# Substitutions in a minibinder against a bacterial peroxiredoxin

The target is a bacterial thioredoxin-dependent peroxiredoxin, an enzyme that reduces peroxides. Its binding site spans a helix near the C-terminus, the preceding strand and loop, and residues near the N-terminus.

Target sequence: MTRLENGQIFPSLQLPLVGGGTLSVPEDLEGSYGVVLVYRGAWCPFCNAQLAAFGRATDSLEGAGIRVVALSADDEQAGRELIDKRHLSFPVAHSADVEKVAGALGAYVNDEPAYLQSTGFVLGPDGAVVTAVYSSGAIGRLMPEDVVGLVTHLKQG

Starting binder, 92 residues: DKYKELGKWMLKRLKKKVKKNEKKFSKKIKKLIKKVIKILEKIVKKGKRKVTHMSLQKYGDHVVIQVSFAKGETIFYDINDEGIEEIEDKNQ

In silico complex, binder last:
């Protein structure tokens, strides 16, 4: 499995959305800067804190022209509960195939129980990777203030 | 070059965050953060590894500074009262 490099076009992924429909990445984010948050699961306190922080940052993210999506191997019910509990306003995909997604993105995995380790990407308007944060454990996450800062800086240059 | 200027900007931003939060850090932690910042200054000055992300976050009693590079690598500098542990998350 190979990590995505800066400038590489994000691979095409399609996953079911909580509430119906399909998330298509990078297509659904194209035309704006995008954030793809791969999280461990609704059980994870650090993931809850991260996703809640992105939810609270909706105004600043929108003001900077940034769209956010999140995905995990959780089932739809777990994803729906997470959205409701943390008041998430961005799309959340569920039921990711851990092996397929890890193979495509270079994400670390946990074997038993199977889940994707926390992984974050910032994508440019063309779907190209601007930054990637990989983690093999509980630490290492994109946070909204760092993303807003980065995107705002890139737009000025 | 473009990545060198981005790295300088990120480092400047990180230093501002450290200063804003300095009352939250012990004297020992502040010293260790300064050591990591010097390491990051060298990385940015060389420009050989293209930095795309820097962050500082607290995890309990630890301060974690992370640096991500254009080739997808990430380095974590895990700082506590015992010292600095450098952790590189490399491709398998």
């Amino acid at each position: 499995m190979t990590r995505l490099e800066n400038g590489q076009i994000f691979p095409s992924l399609q996953l079911p959305l909580v509430g119906g429909g399909t998330l298509s990445v990078p297509e659904d984010l194209e035309g704006s800067y995008g954030v793809v948050l791969v999280y461990r699961g609704a059980w994870c306190p650090f993931c809850n804190a991260q996703l809640a922080a992105f939810g609270r940052a909706t105004d600043s993210l929108e003001g900077a022209g940034i769209r956010v999506v999140a995905l995990s191997a959780d089932d739809e019910q777990a994803g729906r509960e997470l959205i409701d509990k943390r008041h998430l306003s961005f799309p959340v995909a569920h039921s990711a195939d851990v092996e397929k997604v890890a193979g495509a993105l270079g994400a670390y995995v946990n074997d038993e129980p199977a889940y994707l380790q926390s992984t974050g990407f910032v994508l440019g308007p063309d779907g190209a990777v601007v930054t990637a944060v990989y983690s093999s454990g509980a630490i290492g996450r994109l946070m909204p203030e760092d993303v807003v800062g980065l995107v705002t800086h890139l737009k000025q240059g | 070059d473009k990545y060198k200027e981005l790295g300088k900007w990120m480092l400047k931003r990180l230093k501002k965050k450290v200063k804003k939060n300095e009352k939250k850090f012990s004297k020992k932690i502040k010293k260790l953060i300064k050591k990591v910042i010097k390491i990051l200054e060298k990385i940015v000055k060389k420009g050989k590894r293209k930095v795309t992300h820097m962050s500082l976050q607290k995890y309990g009693d630890h301060v974690v500074i992370q640096v991500s590079f254009a080739k997808g690598e990430t380095i974590f500098y895990d700082i506590n009262d015992e010292g600095i542990e450098e952790i590189e998350d490399k491709n398998q």

All structures and binding outcomes here are computed predictions about the interface, with no experimental support.

Initially, the binder's first helix lies against the target helix bearing E145, D146, L150 and H153. Its sheet faces target T131, V133 and the loop around I139, while its tail reaches target R3 and Y108. Each design makes one substitution in the parent sequence, meaning the best binder so far.

## N91S

Predicted binding is unchanged by N91S, in the binder's tail. Serine still touches target R3 but loses asparagine's hydrogen bond to the R3 backbone, suggesting that this bond is dispensable. The parent sequence keeps N91.

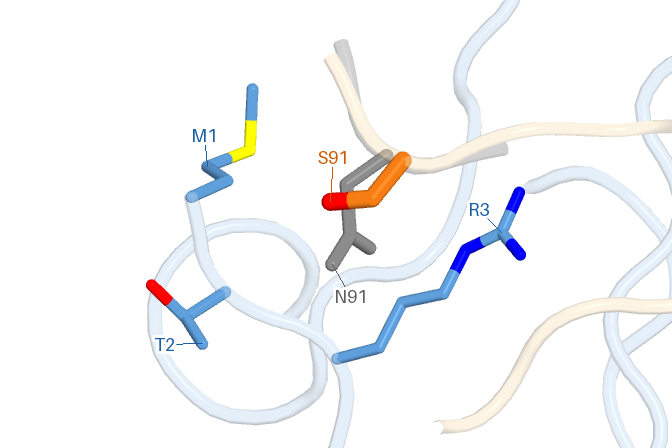
N91S beside target M1, T2 and R3, with the old side chain in gray, the new one in orange and target residues in blue. Throughout, dashed lines are the polar contacts of just the one model drawn; the text goes by what most predictions agree on, which may be fewer bonds.

## K90N

The neighboring tail substitution, K90N, also leaves predicted binding about the same and is not adopted. Lysine has backbone hydrogen bonds with target R3 and Y108, and asparagine retains only the latter. Binder N91 gains a backbone bond with Y108, so the tail may simply be trading comparable contacts.

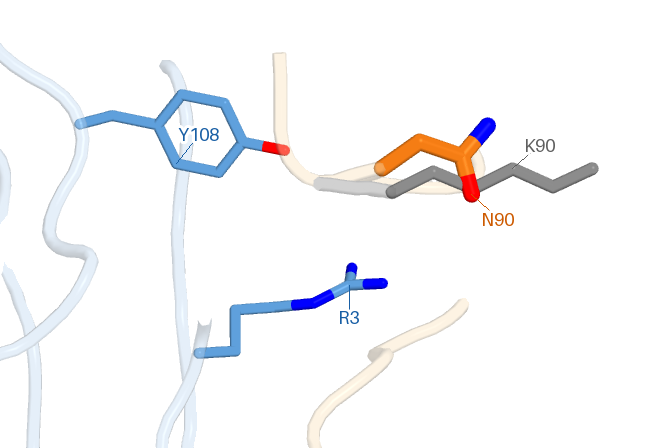
K90N with target R3 and Y108.

## Q57W

Q57W, in the first strand, reduces predicted binding. Glutamine hydrogen-bonds to the backbone of target R141, whereas tryptophan rests against target I139. Binder Y59 also loses its bond to the target G140 backbone. The added nonpolar contact apparently cannot replace polar contacts with this loop, and Q57 stays.

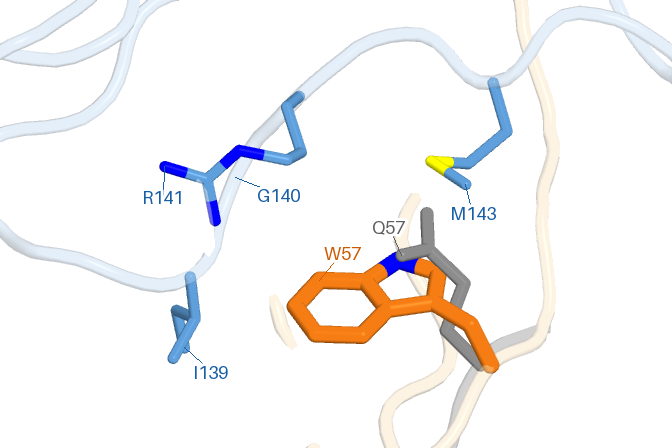
Q57W with target I139, G140, R141 and M143.

## H62Y

With H62Y, in the second strand, predicted binding is greatly improved. Histidine has no consistent target contact and tyrosine only grazes target I139, so direct contacts do not explain the gain.

Elsewhere, binder L6 now meets target L150, and binder H53 meets target T131 and L142, while some contacts made by binder T52, Y59 and F76 disappear. Tyrosine may act indirectly by changing how the binder sits. This design becomes the parent sequence.

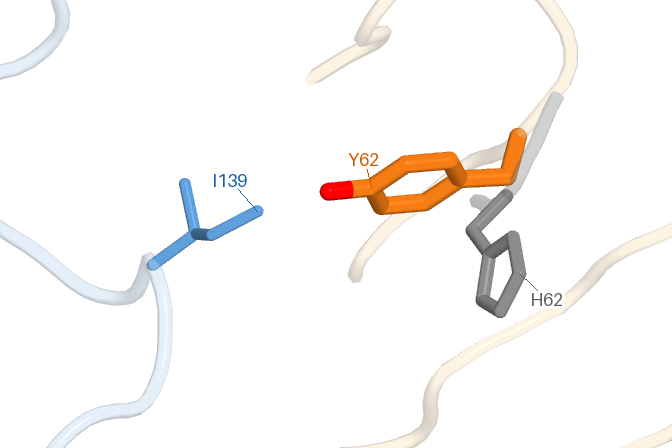
H62Y with target I139.

## H53L

H53L, in the first strand, improves predicted binding. Histidine lies against target T131 and L142; leucine keeps T131 and exchanges L142 for L150. Binder S68 and T74 also gain hydrogen bonds to the backbones of target A132 and Y134, respectively. A nonpolar side chain plausibly fits better between the target's strand and helix, letting the binder's sheet settle. The parent sequence now carries H53L/H62Y.

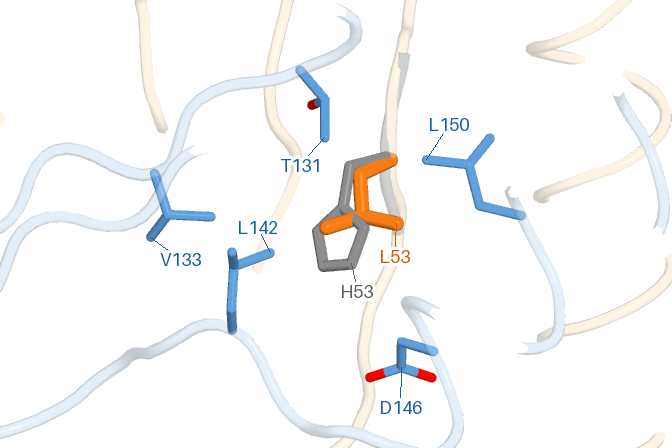
H53L with target T131, V133, L142, D146 and L150.

## Y3F

Y3F, early in the first helix, makes no appreciable difference to predicted binding. Tyrosine only brushes target N6, V130 and L154 in the parent sequence, and phenylalanine sits against N6. The hydroxyl appears unnecessary, but the substitution is not carried forward.

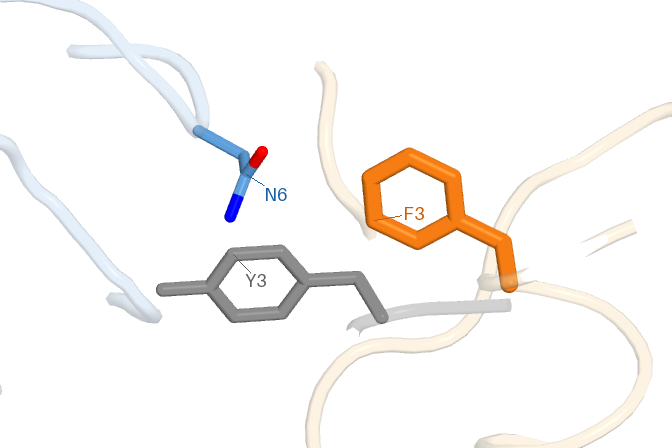
Y3F near target N6, with the old binder superimposed on the new pose.

## T52W

Predicted binding is greatly reduced by T52W, in the first strand. Threonine touches target N6 and T131 and hydrogen-bonds to T131. Tryptophan keeps both neighbors and adds target V130, but loses the bond. Binder L53 also leaves T131, and binder S68 loses its bond to target A132. The bulky ring probably disturbs the fit along the target strand, and T52 is retained.

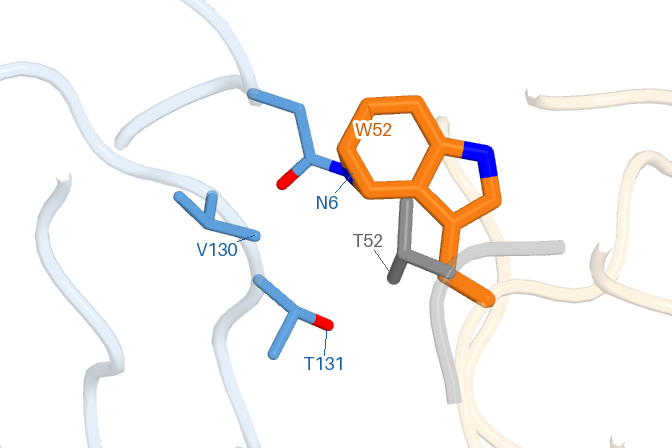
T52W with target N6, V130 and T131.

## S68K

S68K, in the second strand, sharply reduces predicted binding and is discarded. Serine hydrogen-bonds to the backbone of target A132. The lysine design cannot be placed reliably on the target, so its contacts are unknown. A long, charged side chain may not fit where a small hydroxyl approaches the backbone.

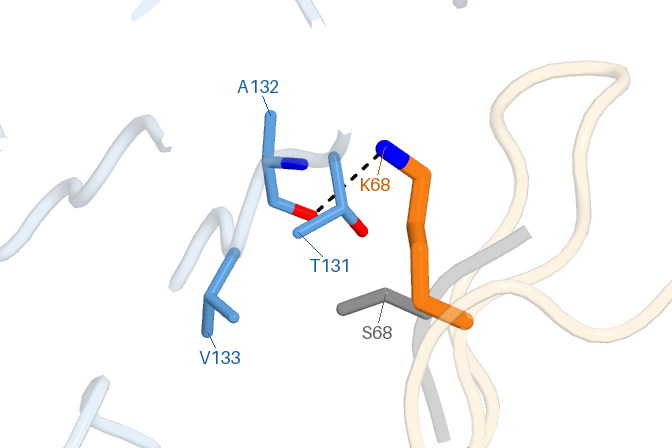
S68K with target T131, A132 and V133.

## S55W

A large reduction in predicted binding follows S55W, in the first strand. Serine hydrogen-bonds to target D146, while the tryptophan model is too uncertain to assign contacts. Crowding and the loss of a polar partner for the carboxylate are both plausible causes. The parent sequence keeps S55.

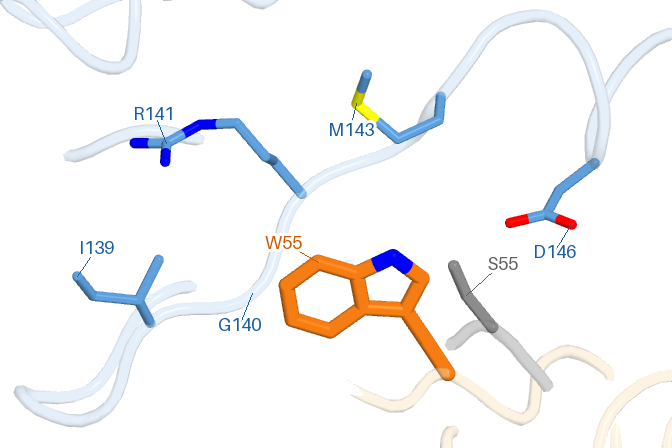
S55W with target I139, G140, R141, M143 and D146.

## K2E

K2E, at the start of the first helix, reduces predicted binding and is not kept. Neither residue contacts the target consistently, so there is no direct explanation. The salt bridge from binder D89 to target R3 is among the contacts lost elsewhere, possibly an indirect effect of the charge reversal.

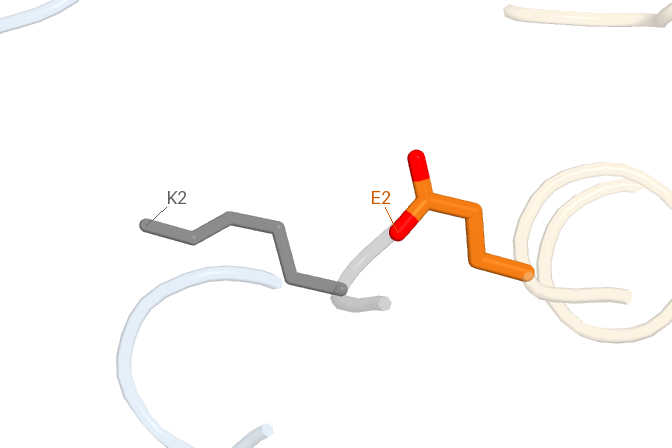
K2E with the old binder superimposed on the new pose and no target residue near enough to draw.

## Y3V

Predicted binding holds steady with Y3V. Valine contacts target N6 in place of tyrosine's glancing contacts, while binder T52 loses touch with N6. Together with Y3F, this suggests that the position needs neither a hydroxyl nor a ring. Y3 remains.

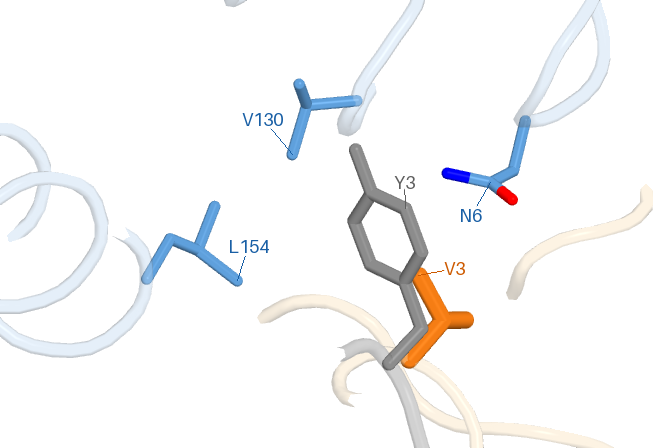
Y3V with target N6, V130 and L154.

## T52L

With T52L, predicted binding is reduced, and threonine again stays. Leucine reaches target L150, giving up threonine's contacts with target N6 and T131, including the hydrogen bond. As with tryptophan, binder L53 loses T131 and binder S68 loses its bond to target A132. Both results suggest that a small, hydrogen-bonding residue here supports the neighboring contacts.

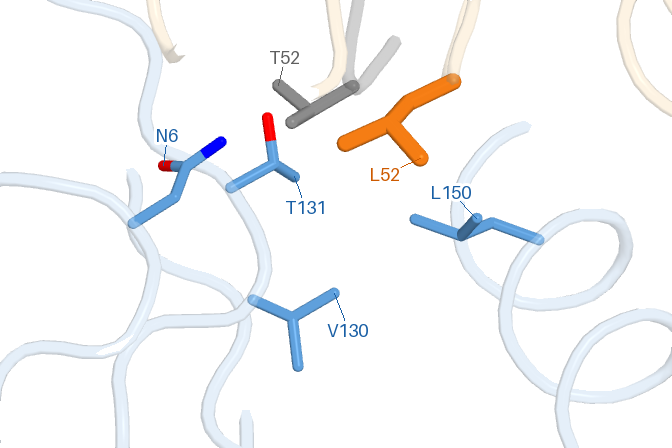
T52L with target N6, V130, T131 and L150.

## W9Y

W9Y, in the first helix, leaves predicted binding unchanged. Both rings lie against target G149 and H153, but tyrosine hydrogen-bonds to the G149 backbone where tryptophan bonds to H153. Either polar aromatic seems adequate, and the parent sequence retains W9.

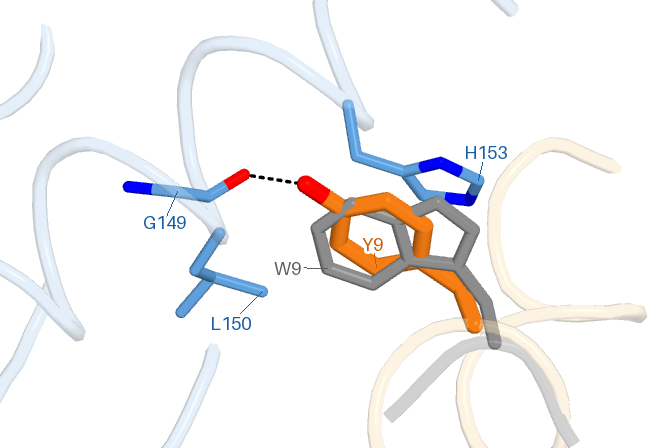
W9Y with target G149, L150 and H153.

## T74V

Predicted binding is essentially the same after T74V, in the third strand. Threonine's hydrogen bond to the target Y134 backbone gives way to valine's packing against target V133 and Y134. The two side chains are similar in shape, and the new contact may offset the lost bond. T74 is kept.

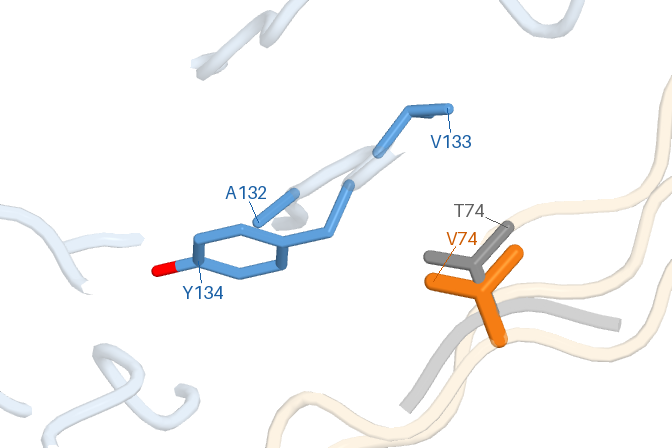
T74V with target A132, V133 and Y134.

## N91D

N91D, in the tail, improves predicted binding. Asparagine only skims target Y108 and aspartate only skims target S136, so their own contacts explain little. Nearby, binder D89 gains backbone hydrogen bonding with S136 while losing it with Y108, and binder K90 settles against Y108.

Since serine here was neutral in an earlier parent sequence, the negative charge may be what favors this tail arrangement. N91D is carried forward.

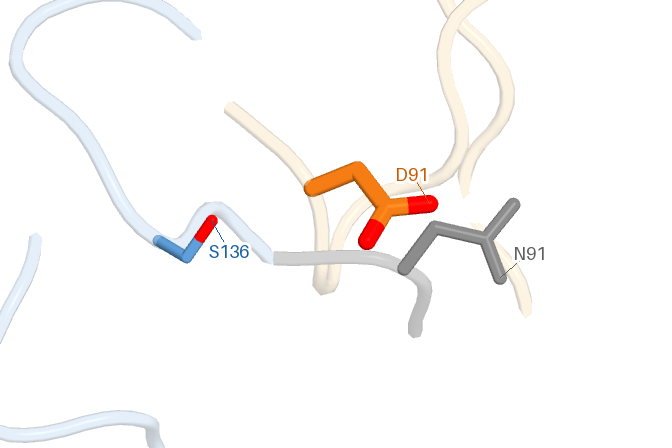
N91D with target S136.

## Q92L

At the binder's C-terminus, Q92L reduces predicted binding. Glutamine nestles against target S136 and I139, with a backbone hydrogen bond to S136 and a bond to the I139 backbone. Leucine makes no lasting contact, which suggests that the polar amide helps secure the tail. Q92 stays.

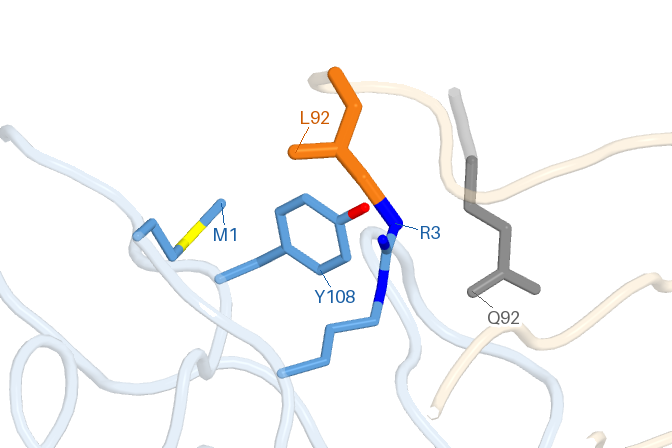
Q92L with target M1, R3 and Y108, the old binder superimposed on the new pose.

## R13Y

R13Y, in the first helix, yields similar predicted binding and is not adopted. Arginine forms a salt bridge with target D146 and a hydrogen bond to the target E145 backbone. Tyrosine loses these but still lies against D146 and hydrogen-bonds to it, so a positive charge appears optional here.

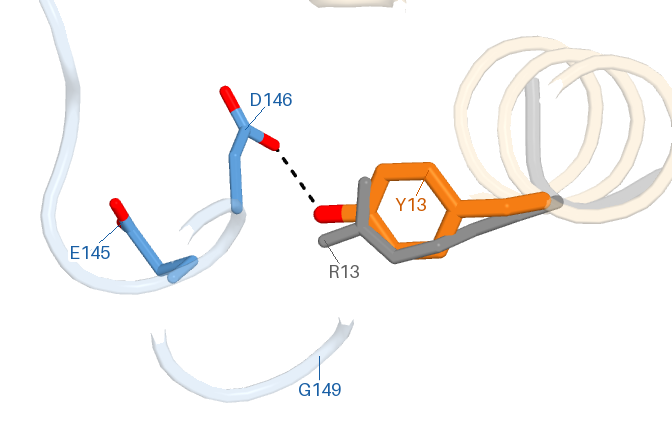
R13Y with target E145, D146 and G149.

## H53L/H62Y/N91D

The best design overall carries H53L/H62Y/N91D. Its predicted binding is greatly improved over the starting binder, and its interface is modelled with confidence.

Final sequence: DKYKELGKWMLKRLKKKVKKNEKKFSKKIKKLIKKVIKILEKIVKKGKRKVTLMSLQKYGDYVVIQVSFAKGETIFYDINDEGIEEIEDKDQ

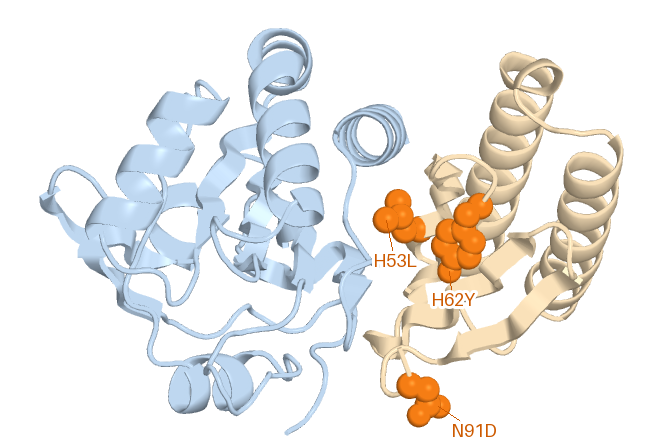
The whole complex, with the target in pale blue, the binder in pale orange and the H53L/H62Y/N91D side chains as orange spheres.

The predictions favor a binder sheet that offers small hydroxyl side chains to the target: T52 to target T131, S55 to target D146 and S68 to the target A132 backbone. Beside them, they favor nonpolar L53 against target T131 and L150, and the Q57 amide at the target R141 backbone. Tyrosine at binder position 62 gives the largest predicted gain, apparently indirectly.

On the binder's helix, a polar aromatic at position 9 suits target G149 and H153, and a hydrogen-bond donor at 13 suits target D146. In the tail, the predictions favor aspartate at 91 and glutamine at 92, with D89, K90 and Q92 engaging the target around Y108 and S136. Binder positions 3, 74 and 90 tolerate the alternatives tried.

The changes to avoid, according to these predictions, are larger side chains at binder positions 52, 55 and 68 above all, followed by tryptophan at 57, leucine at 92 and glutamate at 2.